# Designing a minibinder for a Clostridium helix-turn-helix regulator

The target is a helix-turn-helix transcriptional regulator from Clostridium, or possibly one domain of it.

Target sequence: MKVSLKAARVNANLTRKEVVKHLGFSIDTLKAIENGKRDVRVVELDKLCDLYNCTMDDIFLSSKLANSEKSAGGK

Its site combines the basic side chains of K6, R9, R16, K17 and K31 with uncharged surface at A7, V10, L14, T15 and I27. A 94-residue minibinder meets it through helices 3 and 4.

Starting design: SLEKKIKELKKKIKKKIDKVIKIVEKDPKKNKDKIIKALKKGKKNLDNPASLVKLDDLIDKLDEYSKYFEENEELVDEVDDLTILLDKLIIAAQ

Co-folded model of the target and the binder:
Amino acid sequence: MKVSLKAARVNANLTRKEVVKHLGFSIDTLKAIENGKRDVRVVELDKLCDLYNCTMDDIFLSSKLANSEKSAGGK
Amino acid sequence: SLEKKIKELKKKIKKKIDKVIKIVEKDPKKNKDKIIKALKKGKKNLDNPASLVKLDDLIDKLDEYSKYFEENEELVDEVDDLTILLDKLIIAAQ
């Protein structure tokens, strides 16, 4: 079953402060990603999934991942 | 059940809020009134079903204010626990 990035972090029992300390994101960046206000980059998602001990397939994103290129280039 | 989980989470959150307020009241730093007001409002909002969407606002305020208290290890630890509980409630309620 797919979970949000926030749920994956909470399942790993990590606060945002702990995540940013480990990965070097800013806390505002992580908040924006989790709340769907900023698209997550593939490299950021990979680091988050590695930290949360899950895979990208486990994650449901409310914002687009990498698909903005296809949306802009559309038919 | 989801309803039982939400009730238990609200109970845990209320207890944790009370504990955090107690710790903040002992700390001599500025901005004490703002964080206490936010915590009390958040606690009141738990009793009002229409206000659950404002829990993320409480987390934002806690994240903002925790920088100010970062040398108070007890307060940081309890605020971290509280934010995890709030996140759990938001997930369960969405």

All structures and binding outcomes here are computed from models of the complex, not measured. Each variant is compared with the working design, the best so far, and every substitution is in the binder.

## Variant 1

Q: What does D63->S + K67->P do?

A: Computed binding goes down, and the binder cannot be placed reliably. Both positions lie in helix 3, where D63 rests against target I27 and K67 has no stable partner. Losing that packing or distorting the helix with proline could be responsible. Neither substitution is kept.

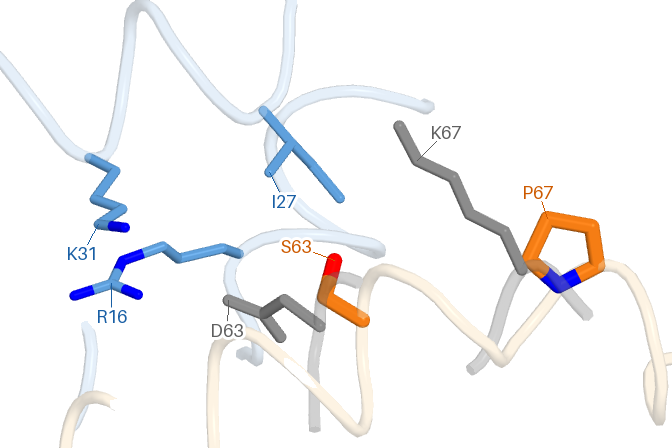
D63->S + K67->P near target R16, I27 and K31, with old side chains gray, new ones orange and target residues blue. Dashes in these pictures mark polar contacts in a single prediction; the text counts only contacts that most of the models share.

## Variant 2

Q: How does D56->R + S66->A + D80->K fare?

A: The predicted loss is large, with no dependable pose. Binder D56 pairs with target K6 and R16 and hydrogen-bonds to N35, while binder D80 pairs with target K17, which binder S66 only grazes. Reversing both charges probably creates repulsion. The variant is dropped.

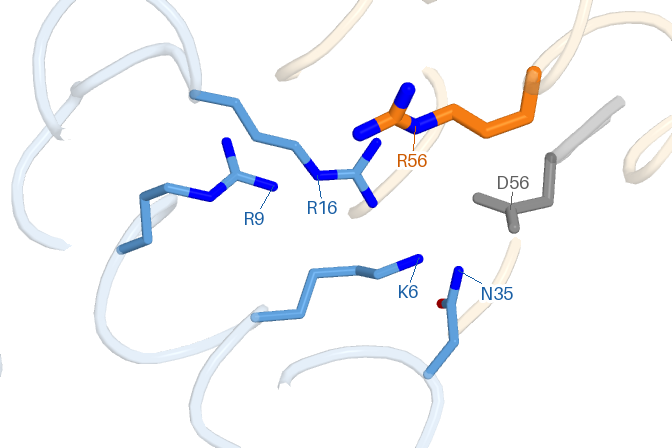
D56->R, laid onto the earlier pose, with target K6, R9, R16 and N35.

## Variant 3

Q: What follows from V76->N + D80->N?

A: This pair in helix 4 is expected to enhance affinity and enters the working design. N80 still packs against target T15 but gives up the salt bridge to K17, and position 76 loses its faint touch there. Binder T83 now meets target T15, while binder D56 lets go of target K6 and N35. These contacts do not clearly explain the gain.

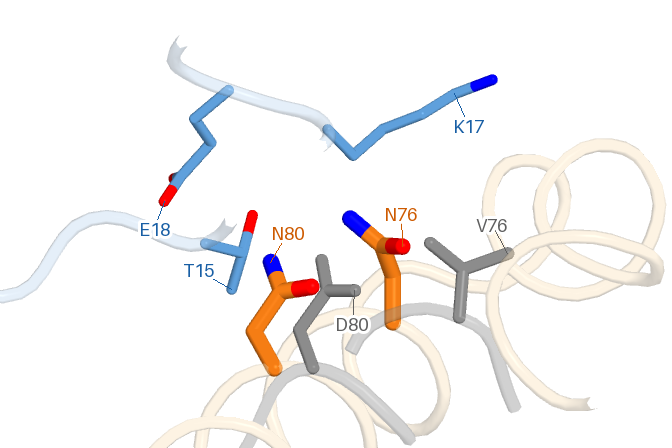
V76->N + D80->N with target T15, K17 and E18.

## Variant 4

Q: What is the effect of I23->L?

A: Computed binding is essentially unchanged. This helix 1 position makes no lasting contact with the target as either hydrophobic residue, so I23 stays.

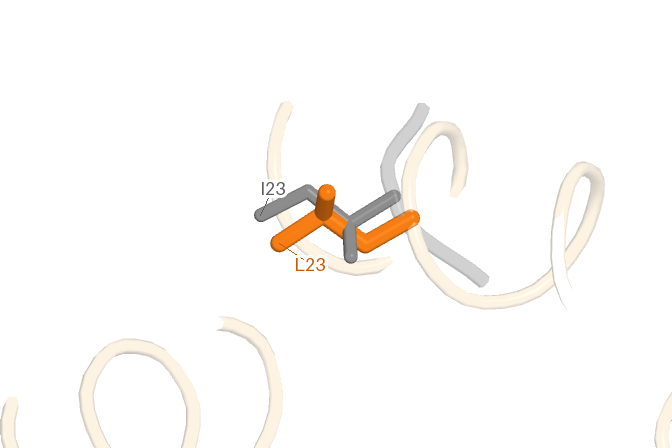
I23->L, with no target residue close enough to draw.

## Variant 5

Q: Where does D56->Q + D63->S + K88->H lead?

A: It is expected to reduce affinity sharply, and its placement is uncertain. D56 now pairs with target R16 and K31, D63 packs against target I27, and K88 against target V10. Removing two acids from a basic site is a plausible cause, though no substitution is isolated. None is kept.

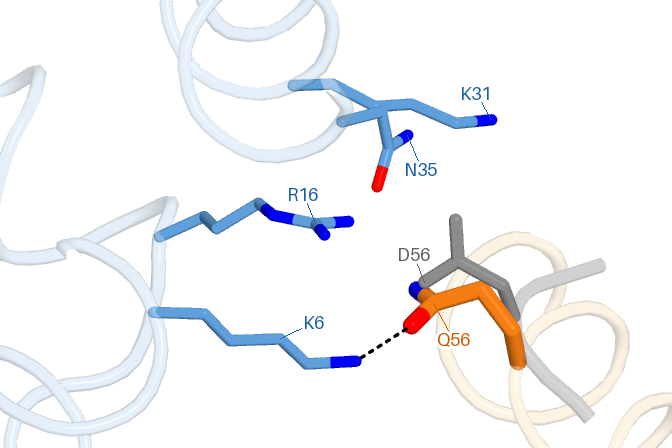
D56->Q with target K6, R16, K31 and N35.

## Variant 6

Q: What happens with K88->F?

A: The result is a predicted loss, so K88 remains. Phenylalanine lies against target V10 just as lysine does, while binder D56 loses its salt bridge to target K31. The ring finds no new partner, and why the distant bridge breaks is unclear.

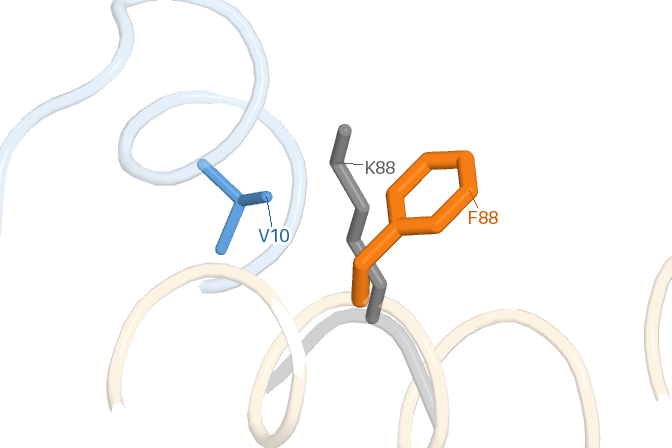
K88->F beside target V10.

## Variant 7

Q: How does D60->Q + I84->F + D87->W compare?

A: Computed binding falls steeply, without a trustworthy pose. D60 and D87 form salt bridges with target K31 and R9 respectively, and I84 sits on target N13, L14 and T15. The variant removes both charges and adds bulky rings that may not fit. It is set aside.

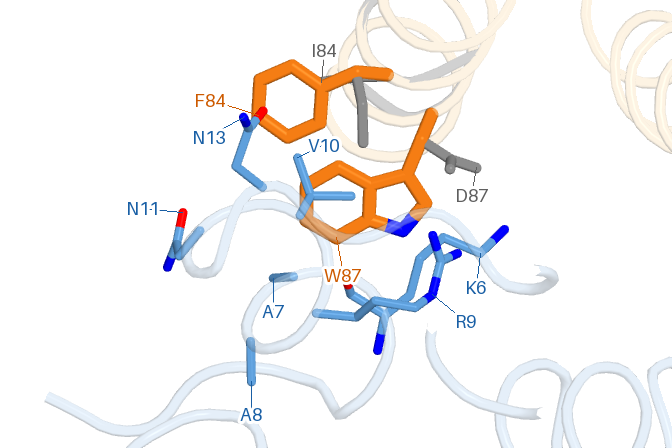
I84->F + D87->W, laid onto the earlier pose, with target K6, A7, A8, R9, V10, N11 and N13.

## Variant 8

Q: What does K15->E + L55->A + D56->E do?

A: It gives a predicted gain, and all three substitutions carry forward. Binder positions 15 and 55 make no steady target contact before or after. In helix 3, D56 pairs with target R16 and K31, whereas E56 pairs with K6 and R16 and packs against K31. The longer acid may reach this basic cluster more easily, but the other substitutions could contribute.

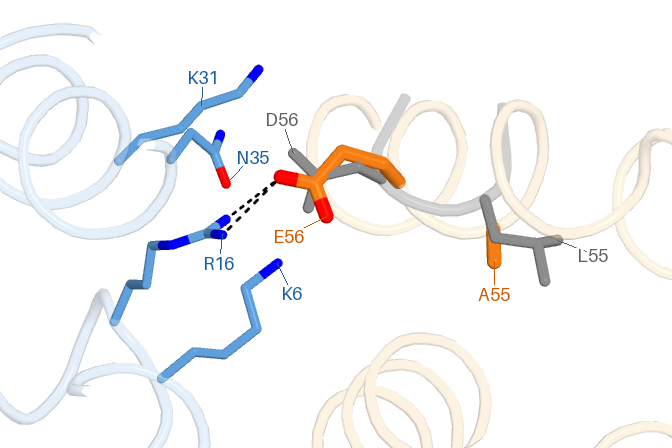
L55->A + D56->E with target K6, R16, K31 and N35.

## Variant 9

Q: How does E56->D + I84->W fare?

A: Computed binding drops a long way, and the pose is unresolved. The acid facing target K6 and R16 shortens, and tryptophan replaces the isoleucine on target N13, L14 and T15. Earlier designs dock with D56, which makes the large ring the likelier cause. The working design stands.

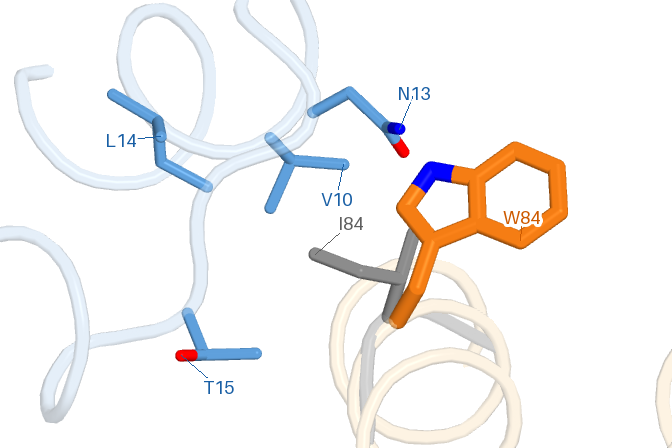
I84->W, laid onto the earlier pose, with target V10, N13, L14 and T15.

## Variant 10

Q: What follows from N76->D + I84->K + D87->F?

A: This combination is expected to reduce affinity and is not kept. The binder shifts. D76 turns a hydrogen bond with target K17 into a salt bridge, and K84 pairs with target E18 and hydrogen-bonds to the N13 backbone. F87 abandons target R9 and covers V10, N13, L14 and T15.

Binder D60 and D63 gain bridges to target R16, but the bridges from binder E56 to target R16 and binder D60 to target K31 break. The new contacts apparently do not repay the old.

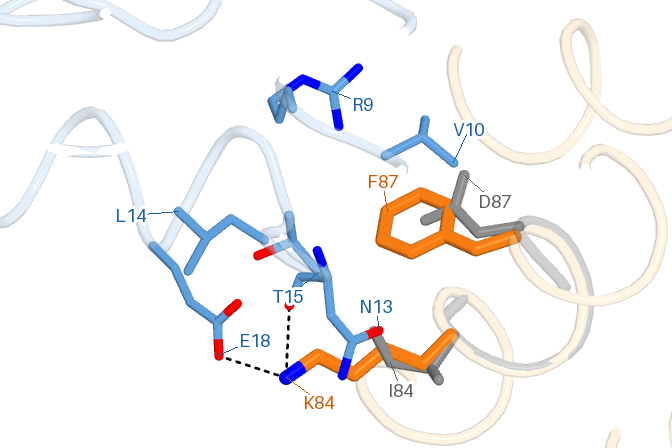
I84->K + D87->F, with the old binder laid onto the new pose, near target R9, V10, N13, L14, T15 and E18.

## Variant 11

Q: What is the effect of N80->E?

A: A large predicted loss rules it out. Glutamate keeps the packing on target T15 but brings its negative charge close to target E18, suggesting repulsion. Binder N76 also loses the hydrogen bond it has been making to target K17.

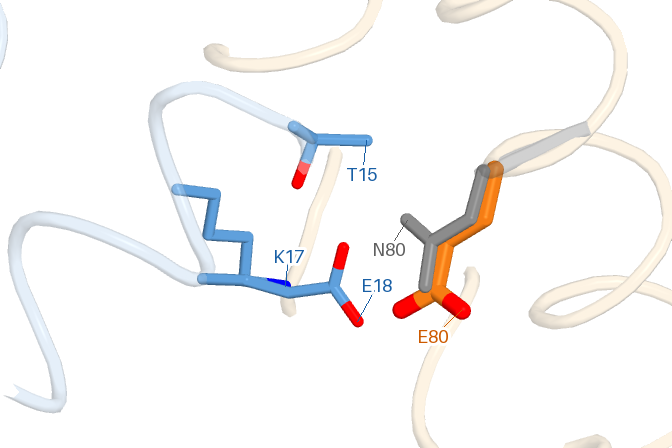
N80->E with target T15, K17 and E18.

## Variant 12

Q: What happens with N80->L?

A: Computed binding goes far down, so N80 stays. Leucine packs against target T15 and E18, and the hydrogen bond to target K17 passes from binder N76 to S66. Since leucine is uncharged, repulsion cannot explain both substitutions here. The pocket of space near target E18 may simply suit a compact polar side chain.

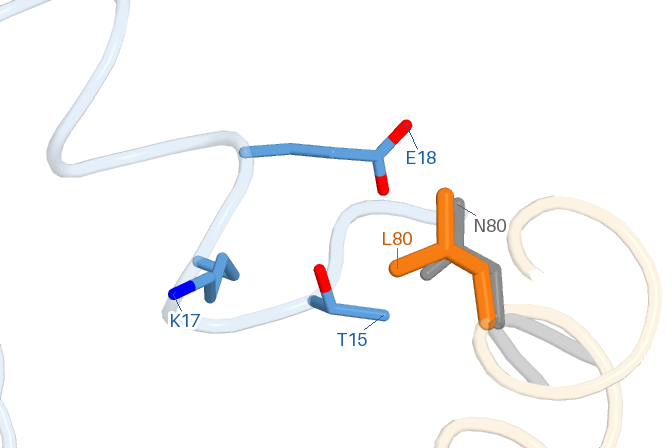
N80->L with target T15, K17 and E18.

## Variant 13

Q: Where does T83->E lead?

A: It is expected to enhance affinity and joins the working design. This helix 4 position trades packing on target T15 for a salt bridge with K17, which no longer hydrogen-bonds to binder N76. In helix 3, D60 and D63 gain bridges to target R16, and E56 hydrogen-bonds to target N35. The added acid seems to complement the site and help seat both helices.

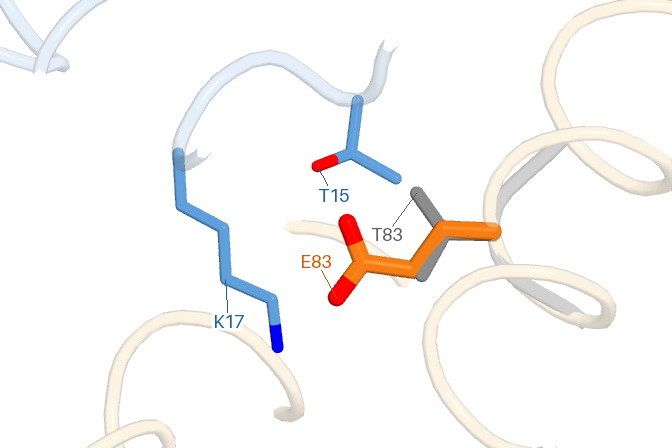
T83->E with target T15 and K17.

## Variant 14

Q: How does S51->G + D63->F + N76->V compare?

A: The predicted loss is substantial, and the variant is discarded. Loop position 51 stays clear of the target, and position 76 loses a marginal contact with target K17. F63 packs against target K17 and I27 but cannot keep aspartate's bridge to R16. Binder D60 also loses target R16, and hydrogen bonds from binder E56 and N80 disappear. Extra packing probably cannot replace this polar network.

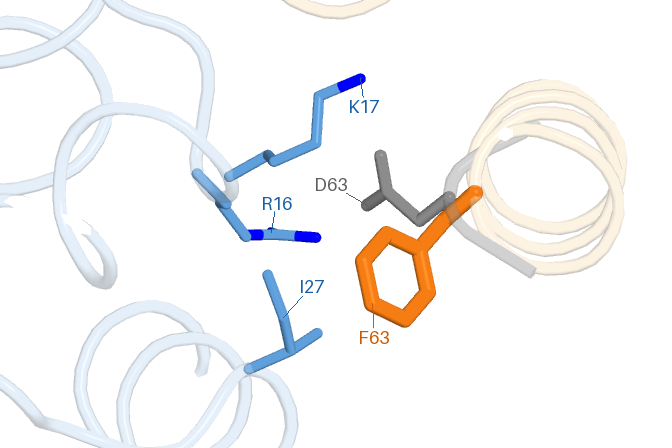
D63->F with target R16, K17 and I27.

## Variant 15

Q: What does K67->E + D87->E do?

A: Computed binding goes down heavily, so neither is adopted. Position 67 has no stable target contact either way. E87 keeps aspartate's contacts with target R9 and V10 and also reaches R16. Meanwhile, binder D60 and D63 lose target R16, and binder E56 loses target N35. The longer acid may draw the arginine away from helix 3.

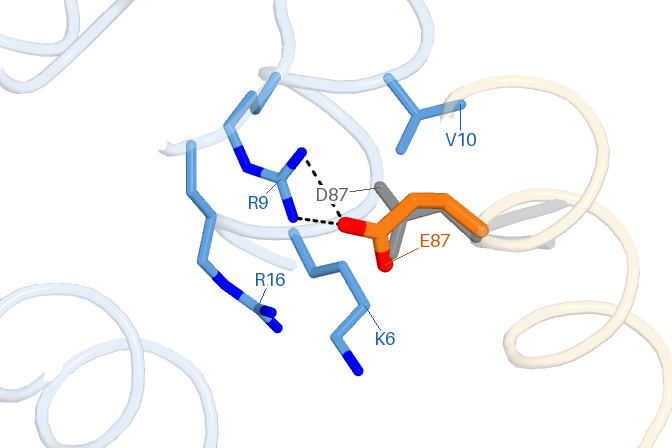
D87->E with target K6, R9, V10 and R16.

## Variant 16

Q: How does I84->M + D87->N fare?

A: It is expected to reduce affinity greatly, and no reliable complex emerges. Flexible methionine replaces the branched isoleucine on target N13, L14 and T15, while asparagine lacks the charge that pairs with target R9. Either could weaken helix 4's hold, and neither is kept.

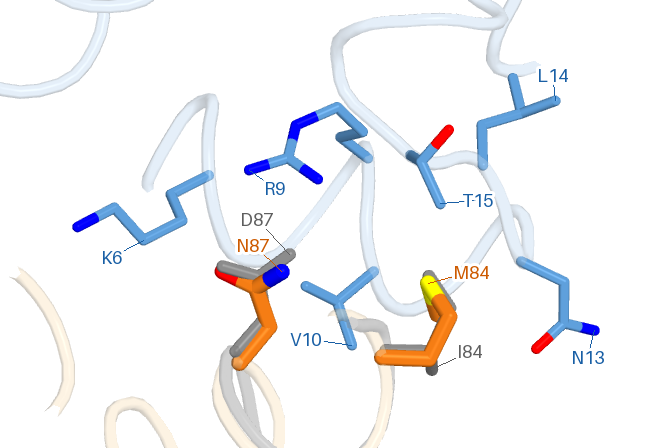
I84->M + D87->N with target K6, R9, V10, N13, L14 and T15.

## What the target wants

The best design overall is variant 13, carrying K15->E + L55->A + D56->E + V76->N + D80->N + T83->E. Its predicted binding is far better than the starting design's, and its interface is modelled with confidence.

Final design: SLEKKIKELKKKIKEKIDKVIKIVEKDPKKNKDKIIKALKKGKKNLDNPASLVKAEDLIDKLDEYSKYFEENEELNDEVNDLEILLDKLIIAAQ

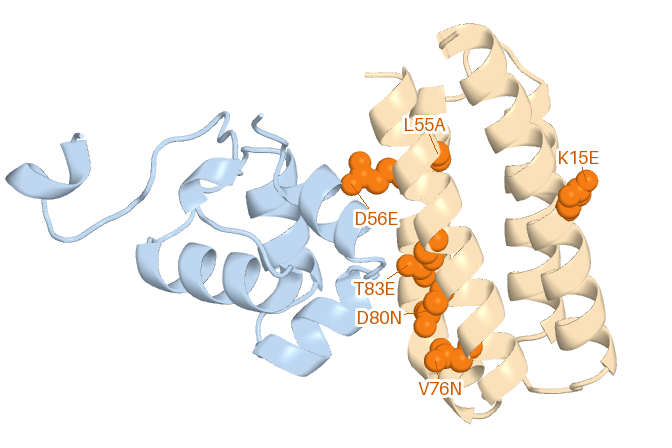
The final complex, with the target pale blue, the binder pale orange and side chains that differ from the start as orange spheres.

The predictions favor acids facing the target's basic residues. On binder helix 3, E56, D60 and D63 share target R16 and also contact target N35, K31 and I27 respectively. On helix 4, E83 pairs with target K17 and the shorter D87 with target R9.

Binder position 80 favors compact, neutral asparagine, which packs on target T15 and hydrogen-bonds to K17. Binder I84 supplies branched hydrophobic packing on target N13, L14 and T15. Binder K88 lies against target V10, and binder I91, never varied, covers target K6, A7 and V10.

The predictions argue against glutamate or leucine at binder position 80 and phenylalanine at 88. They also disfavor removing or reversing the acids at 56, 60, 63 and 87, lengthening D87, or replacing I84, although that evidence comes from combined substitutions.